# Single-residue variants of a nanobody designed against 8-oxo-dGTP diphosphatase

The surface of 8-oxo-dGTP diphosphatase covered by the nanobody (VHH) was a stretch of β-sheet and the helices beside it. It was largely hydrophobic, with an acidic side chain on one of its strands. All structures and binding outcomes described here came from computation, and none was measured experimentally.

Target sequence: MKHLNIAVGIIRNPHQEIFITRRAADSHMAGFWEFPGGKVEAGETVEQALYRELLEETGIYVHQIQFVDVLEHRFSDRIVTLNFYLVEEWRGEPSGREGQLGRWVKQSELCENEFPEANASIIKLLLAQASRAL

Starting nanobody sequence: QGQLVESGGGLVQPGGSLRLSCADAGDIISRSVMAWYRQAPGKERELVARINLFGETKYADFVKGRFTISRDNAKSTLYLQMNSLKPEDTAMYYCARISLAYNNRLRFYWGQGTRVTVSA

Folding the sequences together gives this model.
């Protein structure tokens, strides 16, 4: 049974927009949107992995993060742990640095069907939060 | 070093209600993953309820609709509304702040606890 530990960045600007990316067409997950992030490597903390992955994938230097939650998903061949962090302070301008498409989307306009099922709960939370902020 | 202080415990009859509170001197509760745990004598601490940064809640199976975790960000206070109390709910109840630490294990910052006793 494999166990994957993933750092996930919810990059949100002052206009309540969230930066999301889409993998290149030749990957298994091509066609879905996702939050930037990636696997925690040996010898890293989740926070170190988050800083590294966000620089690599989006080009930003993160200044502060807030721990949101950790979610575990069990699949037939593996367990995936997603560690979510809210990122609201950074230097630079986010872009798809690794050949990815990147865009800003209003938090209130996130569409669950555009994301892998593992993201369903975090998408629902973000939509609910957007409703309360109004 | 922020210190969590629980209150609201006491003696209550079966079927009764209590509202537990947890406060800190700072503004950490509104910006953290928070939880209530309980510990009966001779047993390990166990999760009762948890609330994440965005307000999503999770409950232990034994709660099953009887308890509600919430927080008031303006007062930096965490609550546990406990209804339909049973003798088996008798325990010391602890407020906790949760973060990630070493090897991605959870790190807990505990209060001193408040006692709940459910008996006739």
């Amino acid at each position: 049974m494999k166990h994957l530990n993933i750092a996930v960045g919810i990059i949100r600007n002052p206009h309540q927009e969230i930066f999301i990316t889409r993998r290149a067409a030749d990957s298994h997950m091509a066609g879905f949107w996702e939050f930037p992030g990636g696997k925690v490597e040996a010898g890293e903390t989740v926070e170190q992995a988050l800083y590294r992955e966000l620089l690599e994938e989006t080009g930003i230097y993160v200044h502060q993060i807030q721990f949101v939650d950790v979610l575990e998903h069990r699949f037939s061949d593996r367990i995936v742990t997603l560690n979510f962090y809210l990122v609201e302070e950074w230097r630079g301008e986010p872009s798809g640095r690794e050949g990815q498409l990147g865009r800003w989307v209003k938090q209130s306009e996130l569409c669950e069907n555009e994301f892998p099922e593992a993201n369903a709960s975090i998408i629902k939370l973000l939509l609910a939060q957007a409703s309360r902020a109004l | 070093q922020g210190q969590l202080v629980e209150s609201g415990g006491g003696l209550v009859q079966p079927g009764g209600s209590l509202r537990l509170s947890c406060a800190d001197a700072g503004d950490i509760i509104s910006r953290s993953v928070m939880a209530w745990y309980r510990q009966a004598p001779g047993k390990e601490r166990e999760l009762v309820a948890r609330i994440n940064l965005f307000g999503e809640t999770k409950y232990a199976d034994f709660v099953k609709g009887r308890f509600t975790i919430s927080r008031d960000n303006a007062k930096s206070t965490l609550y546990l509304q406990m209804n339909s109390l049973k003798p088996e709910d008798t325990a010391m109840y602890y407020c906790a702040r949760i973060s990630l630490a070493y090897n991605n294990r959870l790190r807990f910052y505990w209060g001193q606890g408040t006692r709940v006793t459910v008996s006739a």

Residues were numbered sequentially along each chain, without an antibody numbering scheme. In the starting model, CDR2 lay against the target strand carrying Val68 and Asp69 and reached the C-terminal helix. CDR1 touched target Phe67, and CDR3 covered the patch around target Val46 and Phe67. Each round made one edit to the reference, the best design up to that point, which was initially the starting nanobody.

Round 1. The model indicated that Leu53→Ile greatly weakened the interface with the target. In the reference, this CDR2 leucine rested against target Val68 and Leu86, and its backbone was hydrogen-bonded to that of Val68. The variant could not be placed reliably on the target, and leucine was kept. Isoleucine has the same size and similar hydrophobicity, so the loss probably reflected shape: a branch at the β-carbon may fit poorly where two backbones pair.

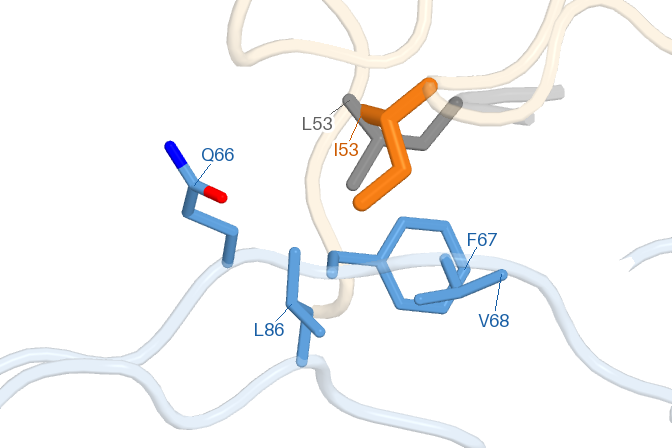
Leu53→Ile near target Gln66, Phe67, Val68 and Leu86, with the old side chain in gray, the new one in orange and target residues in blue. These views use one predicted model apiece and draw its polar contacts as dashes; the text counts only contacts that most of the models share.

Round 2. The Glu56→Lys variant showed poorer predicted binding. Glu56 in CDR2 lay against target Leu125 and close to the like charge of target Asp69. Lysine might have turned that repulsion into attraction, but the variant gave no dependable complex and was dropped. Charge alone therefore did not seem to govern this position, and a long, charged side chain may have been awkward beside the leucine.

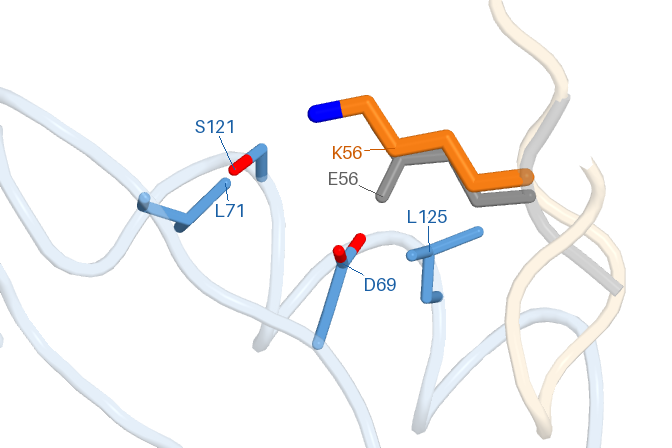
Glu56→Lys with target Asp69, Leu71, Ser121 and Leu125.

Round 3. Under Arg31→Phe, predicted affinity for the target went down. Arg31 in CDR1 had only grazed target Gln66, yet the variant's binding mode was uncertain. So slight a contact did not explain the loss. The reference kept its arginine.

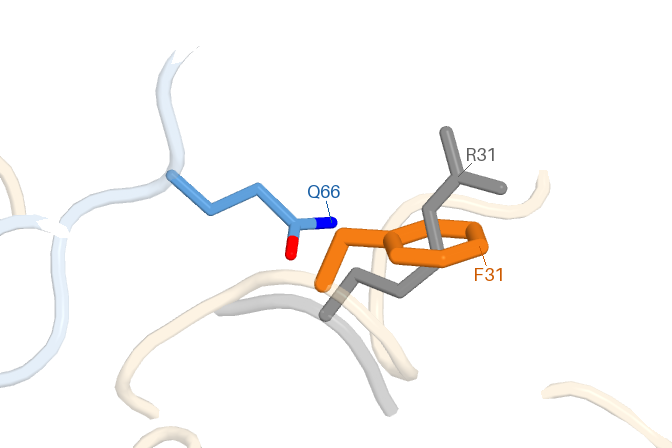
Arg31→Phe beside target Gln66.

Round 4. Swapping in Ile98→Leu was predicted to leave the nanobody about as good a binder as before. Either side chain at this CDR3 position made only marginal contact with target Phe67, which probably made the difference in shape unimportant. Binder Leu106 gained a contact with target Val70 to no evident benefit, and the edit was not carried forward.

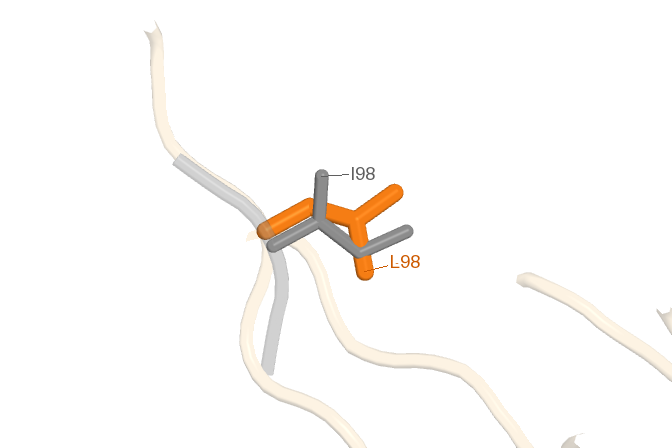
Ile98→Leu, with no target residue near enough to be drawn.

Round 5. According to the model, Arg50→Val severely weakened the interface. Arg50 in CDR2 had formed a salt bridge with target Asp69, which a short, uncharged valine cannot reproduce. No reliable complex emerged, most likely because the acidic group had lost its partner. Arginine was retained.

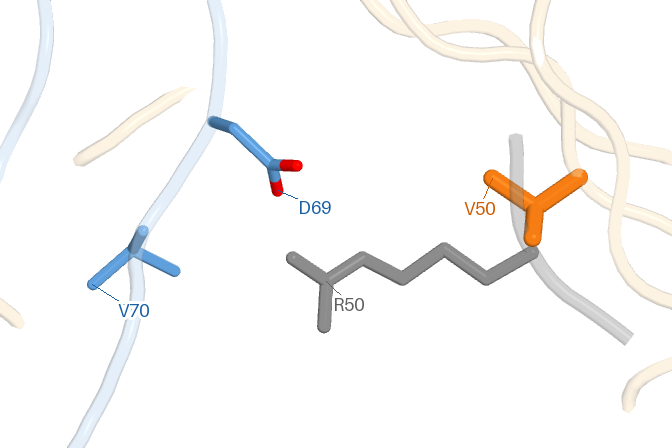
Arg50→Val with target Asp69 and Val70.

Round 6. The Asn104→Leu variant showed weaker computed binding. Asn104 in CDR3 had made a hydrogen bond to the backbone of target Val46. Leucine is similar in size but has no polar group to offer a backbone, which plausibly accounted for the decline. The variant's placement was uncertain, and the reference stood.

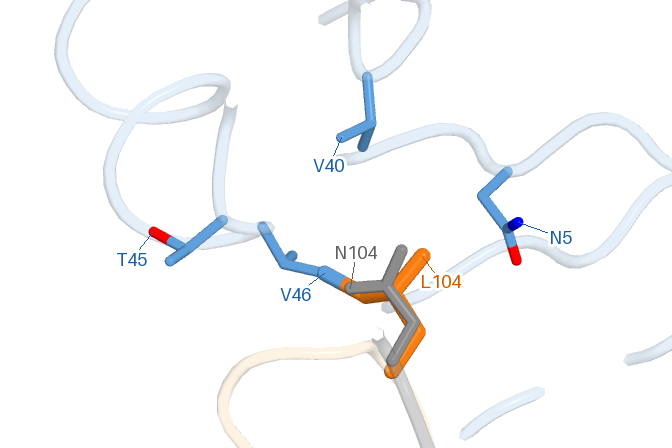
Asn104→Leu among target Asn5, Val40, Thr45 and Val46.

Round 7. Under Leu100→Ile, modelled affinity went up. Leu100 in CDR3 had contacted target Val46, Phe67, Asn83 and Tyr85, whereas isoleucine in this model touched only Val46 and Phe67. Nearby, binder Asn104 gained a hydrogen bond to the backbone of target Glu44 and a contact with Thr45. The new shape may have let the loop settle more favorably while still covering the hydrophobic patch. This variant became the reference.

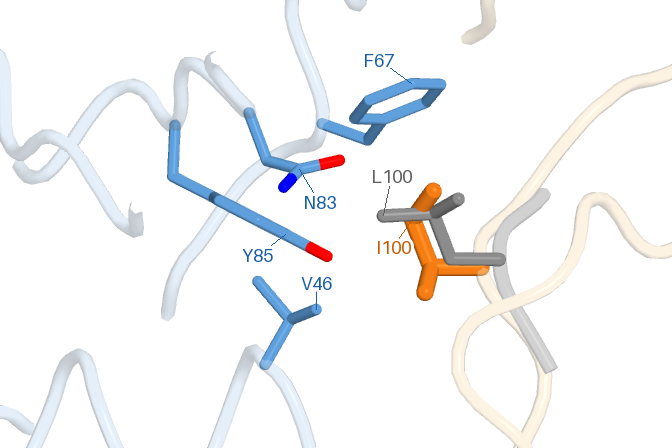
Leu100→Ile with target Val46, Phe67, Asn83 and Tyr85.

Round 8. Swapping in Glu56→Gly made the nanobody a much stronger predicted binder. Glycine removed the negative charge near target Asp69 and kept only a faint contact with Leu125. Binder Phe54 also lost its contact with target Gln129 and its backbone hydrogen bond to Arg132. Since lysine had fared worse than glutamate, the gain probably came from relieving repulsion without installing another long side chain, though glycine's flexibility may also have helped. The edit joined Ile100 in the reference.

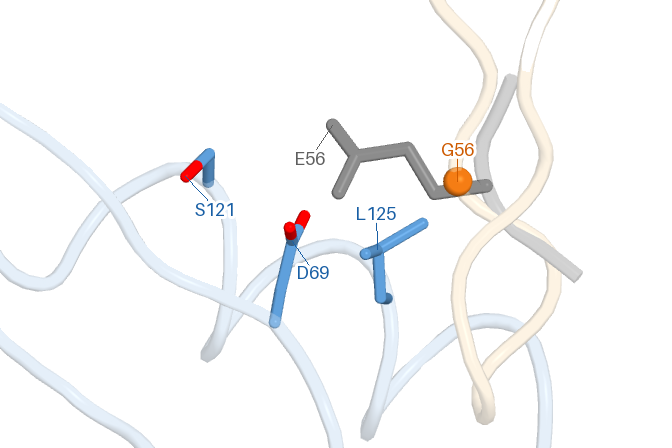
Glu56→Gly with target Asp69, Ser121 and Leu125.

Round 9. The model suggested that Val33→Met left the strength of the interface about the same. Val33 in CDR1 sat against target Phe67, and the longer methionine kept that contact while also reaching Asp69. A nonpolar side chain presumably gained little from touching a charged residue. Valine stayed in the reference.

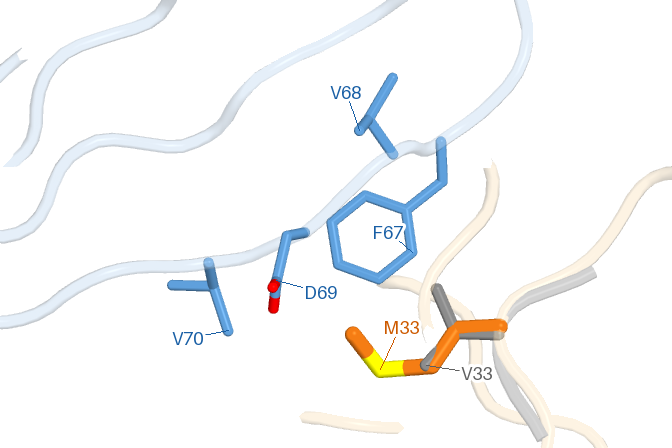
Val33→Met alongside target Phe67, Val68, Asp69 and Val70.

Round 10. The Leu53→Val variant showed poorer predicted binding. In the current reference, Leu53 contacted target Gln66, Phe67, Val68 and Leu86. Valine lost Phe67, Leu86 and the backbone pairing with Val68. Elsewhere, binder Arg31 gained a backbone hydrogen bond to target Gln66, and binder Phe54 regained target Gln129, but these did not compensate. Together with the isoleucine result, this suggested that the site needed leucine's reach without a β-branch, and leucine again remained.

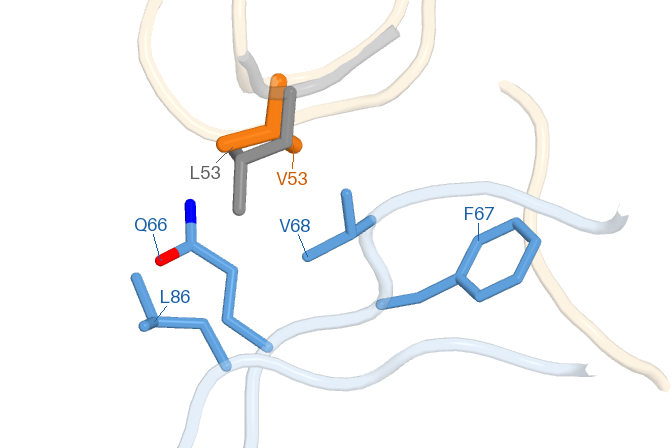
Leu53→Val with target Gln66, Phe67, Val68 and Leu86.

Round 11. Under Asn52→Asp, computed affinity fell sharply. Asn52 in CDR2 had lain against target Asp69 and hydrogen-bonded to it. In the variant the nanobody adopted a different pose, with Asp52 touching target Gly31 instead. Aspartate preserves the shape of asparagine but replaces a hydrogen-bond donor with a negative charge, which Asp69 probably repelled. The edit was discarded.

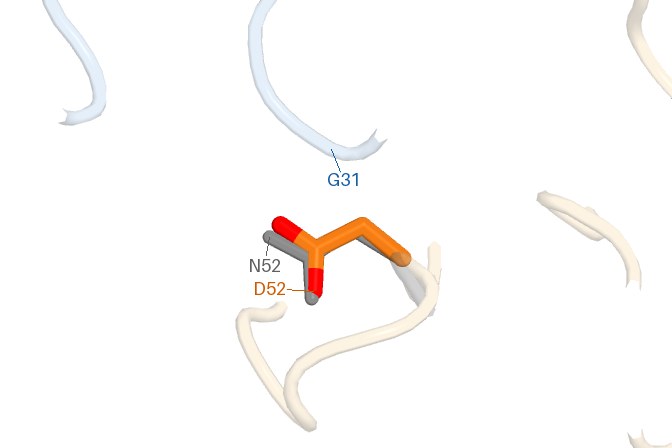
Asn52→Asp near target Gly31, with the old binder laid onto the new pose.

Round 12. Swapping in Asn52→Ile left the nanobody a far weaker binder in the prediction. The isoleucine side chain could not hydrogen-bond to target Asp69, and the model found no convincing arrangement for the complex. Large losses with both an acidic and a hydrophobic replacement pointed to the amide's hydrogen-bond donor as the feature that mattered. Asn52 was kept.

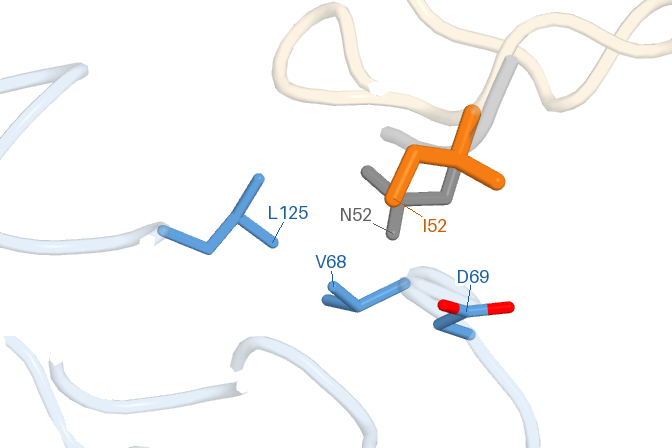
Asn52→Ile with target Val68, Asp69 and Leu125.

Round 13. In the model, Phe54→Arg greatly weakened the interface. Phe54 in CDR2 had occupied a hydrophobic pocket between sheet and helix, lined by target Ile10, Val68, Leu86, Leu125 and Leu126. Arginine would bring a charge into these aliphatic surroundings and give up the fit of the ring, a likely reason why no reliable complex was obtained. The reference was unchanged.

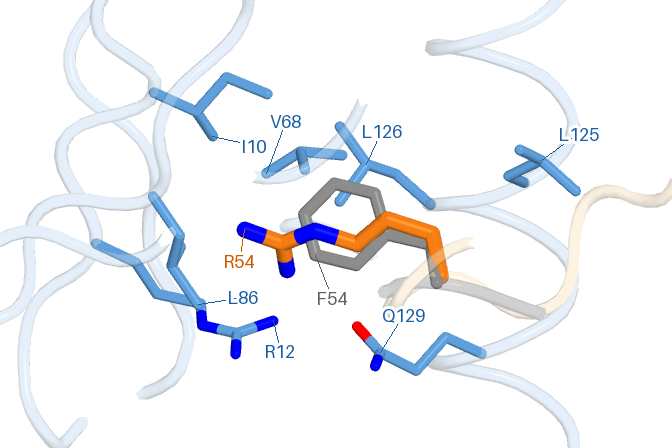
Phe54→Arg, with the variant laid onto the earlier design's pose, among target Ile10, Arg12, Val68, Leu86, Leu125, Leu126 and Gln129.

Round 14. The Ile100→Lys variant showed weaker modelled binding. Ile100 contacted target Phe67 in the current reference. Lysine kept that contact, reached target Tyr85 and hydrogen-bonded to Asn83, while binder Leu106 also met target Phe67. However, binder Asn104 lost its hydrogen bond to the backbone of target Glu44. That loss and the cost of placing a charge on a mostly nonpolar patch may have outweighed the added contacts. Isoleucine was retained.

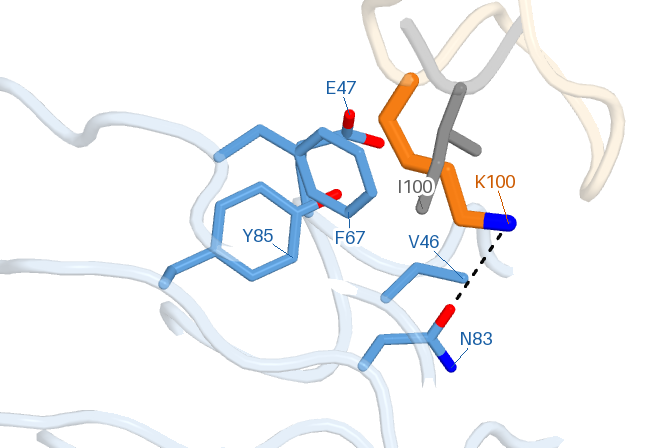
Ile100→Lys with target Val46, Glu47, Phe67, Asn83 and Tyr85.

Round 15. Under Tyr102→Asp, predicted affinity rose. Tyr102 in CDR3 had only brushed target Thr45, whereas aspartate sat against it. A small polar side chain may have suited this polar loop residue better than a bulky ring did, although the contact alone offered only a partial explanation. The edit was carried forward.

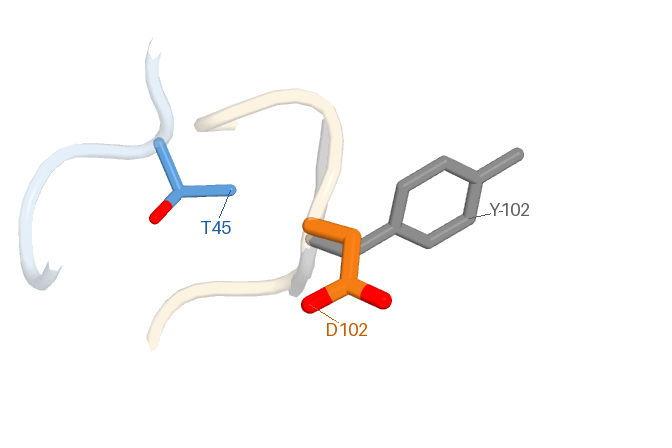
Tyr102→Asp beside target Thr45.

The best design overall combined Glu56→Gly, Leu100→Ile and Tyr102→Asp. It was predicted to bind far better than the starting nanobody, and its interface was modelled with confidence.

Final nanobody sequence: QGQLVESGGGLVQPGGSLRLSCADAGDIISRSVMAWYRQAPGKERELVARINLFGGTKYADFVKGRFTISRDNAKSTLYLQMNSLKPEDTAMYYCARISIADNNRLRFYWGQGTRVTVSA

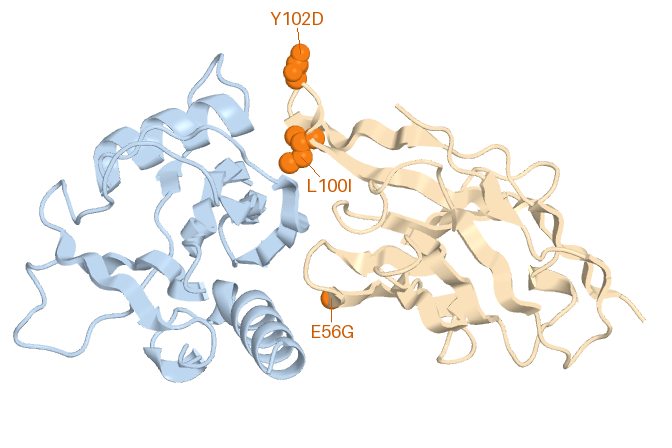
The whole final complex, with the target in pale blue, the binder in pale orange and the side chains that differ from the start as orange spheres.

The predictions favored a binder anchored through CDR2. Target Asp69 was best served by a salt bridge from Arg50 and a hydrogen bond from Asn52, with glycine at binder position 56 in preference to a long side chain of either charge. Binder Leu53 paired with the backbone of target Val68, and binder Phe54 filled the adjacent hydrophobic pocket. In CDR3, the preferred residues were a hydrophobic Ile100, which in the final model covered target Val46, Phe67, Asn83 and Tyr85, a small polar Asp102 against target Thr45, and Asn104 hydrogen-bonded to the backbone of target Glu44 and Val46.

Binder positions 33 and 98 tolerated the hydrophobic exchanges tried, without predicted benefit. The predictions disfavored acidic residues near target Asp69, β-branched residues at binder position 53, positive charges at 54 or 100, and nonpolar replacements at 31, 50, 52 or 104. Across the series, they favored matching shape and charge to each part of the surface over simply adding contacts.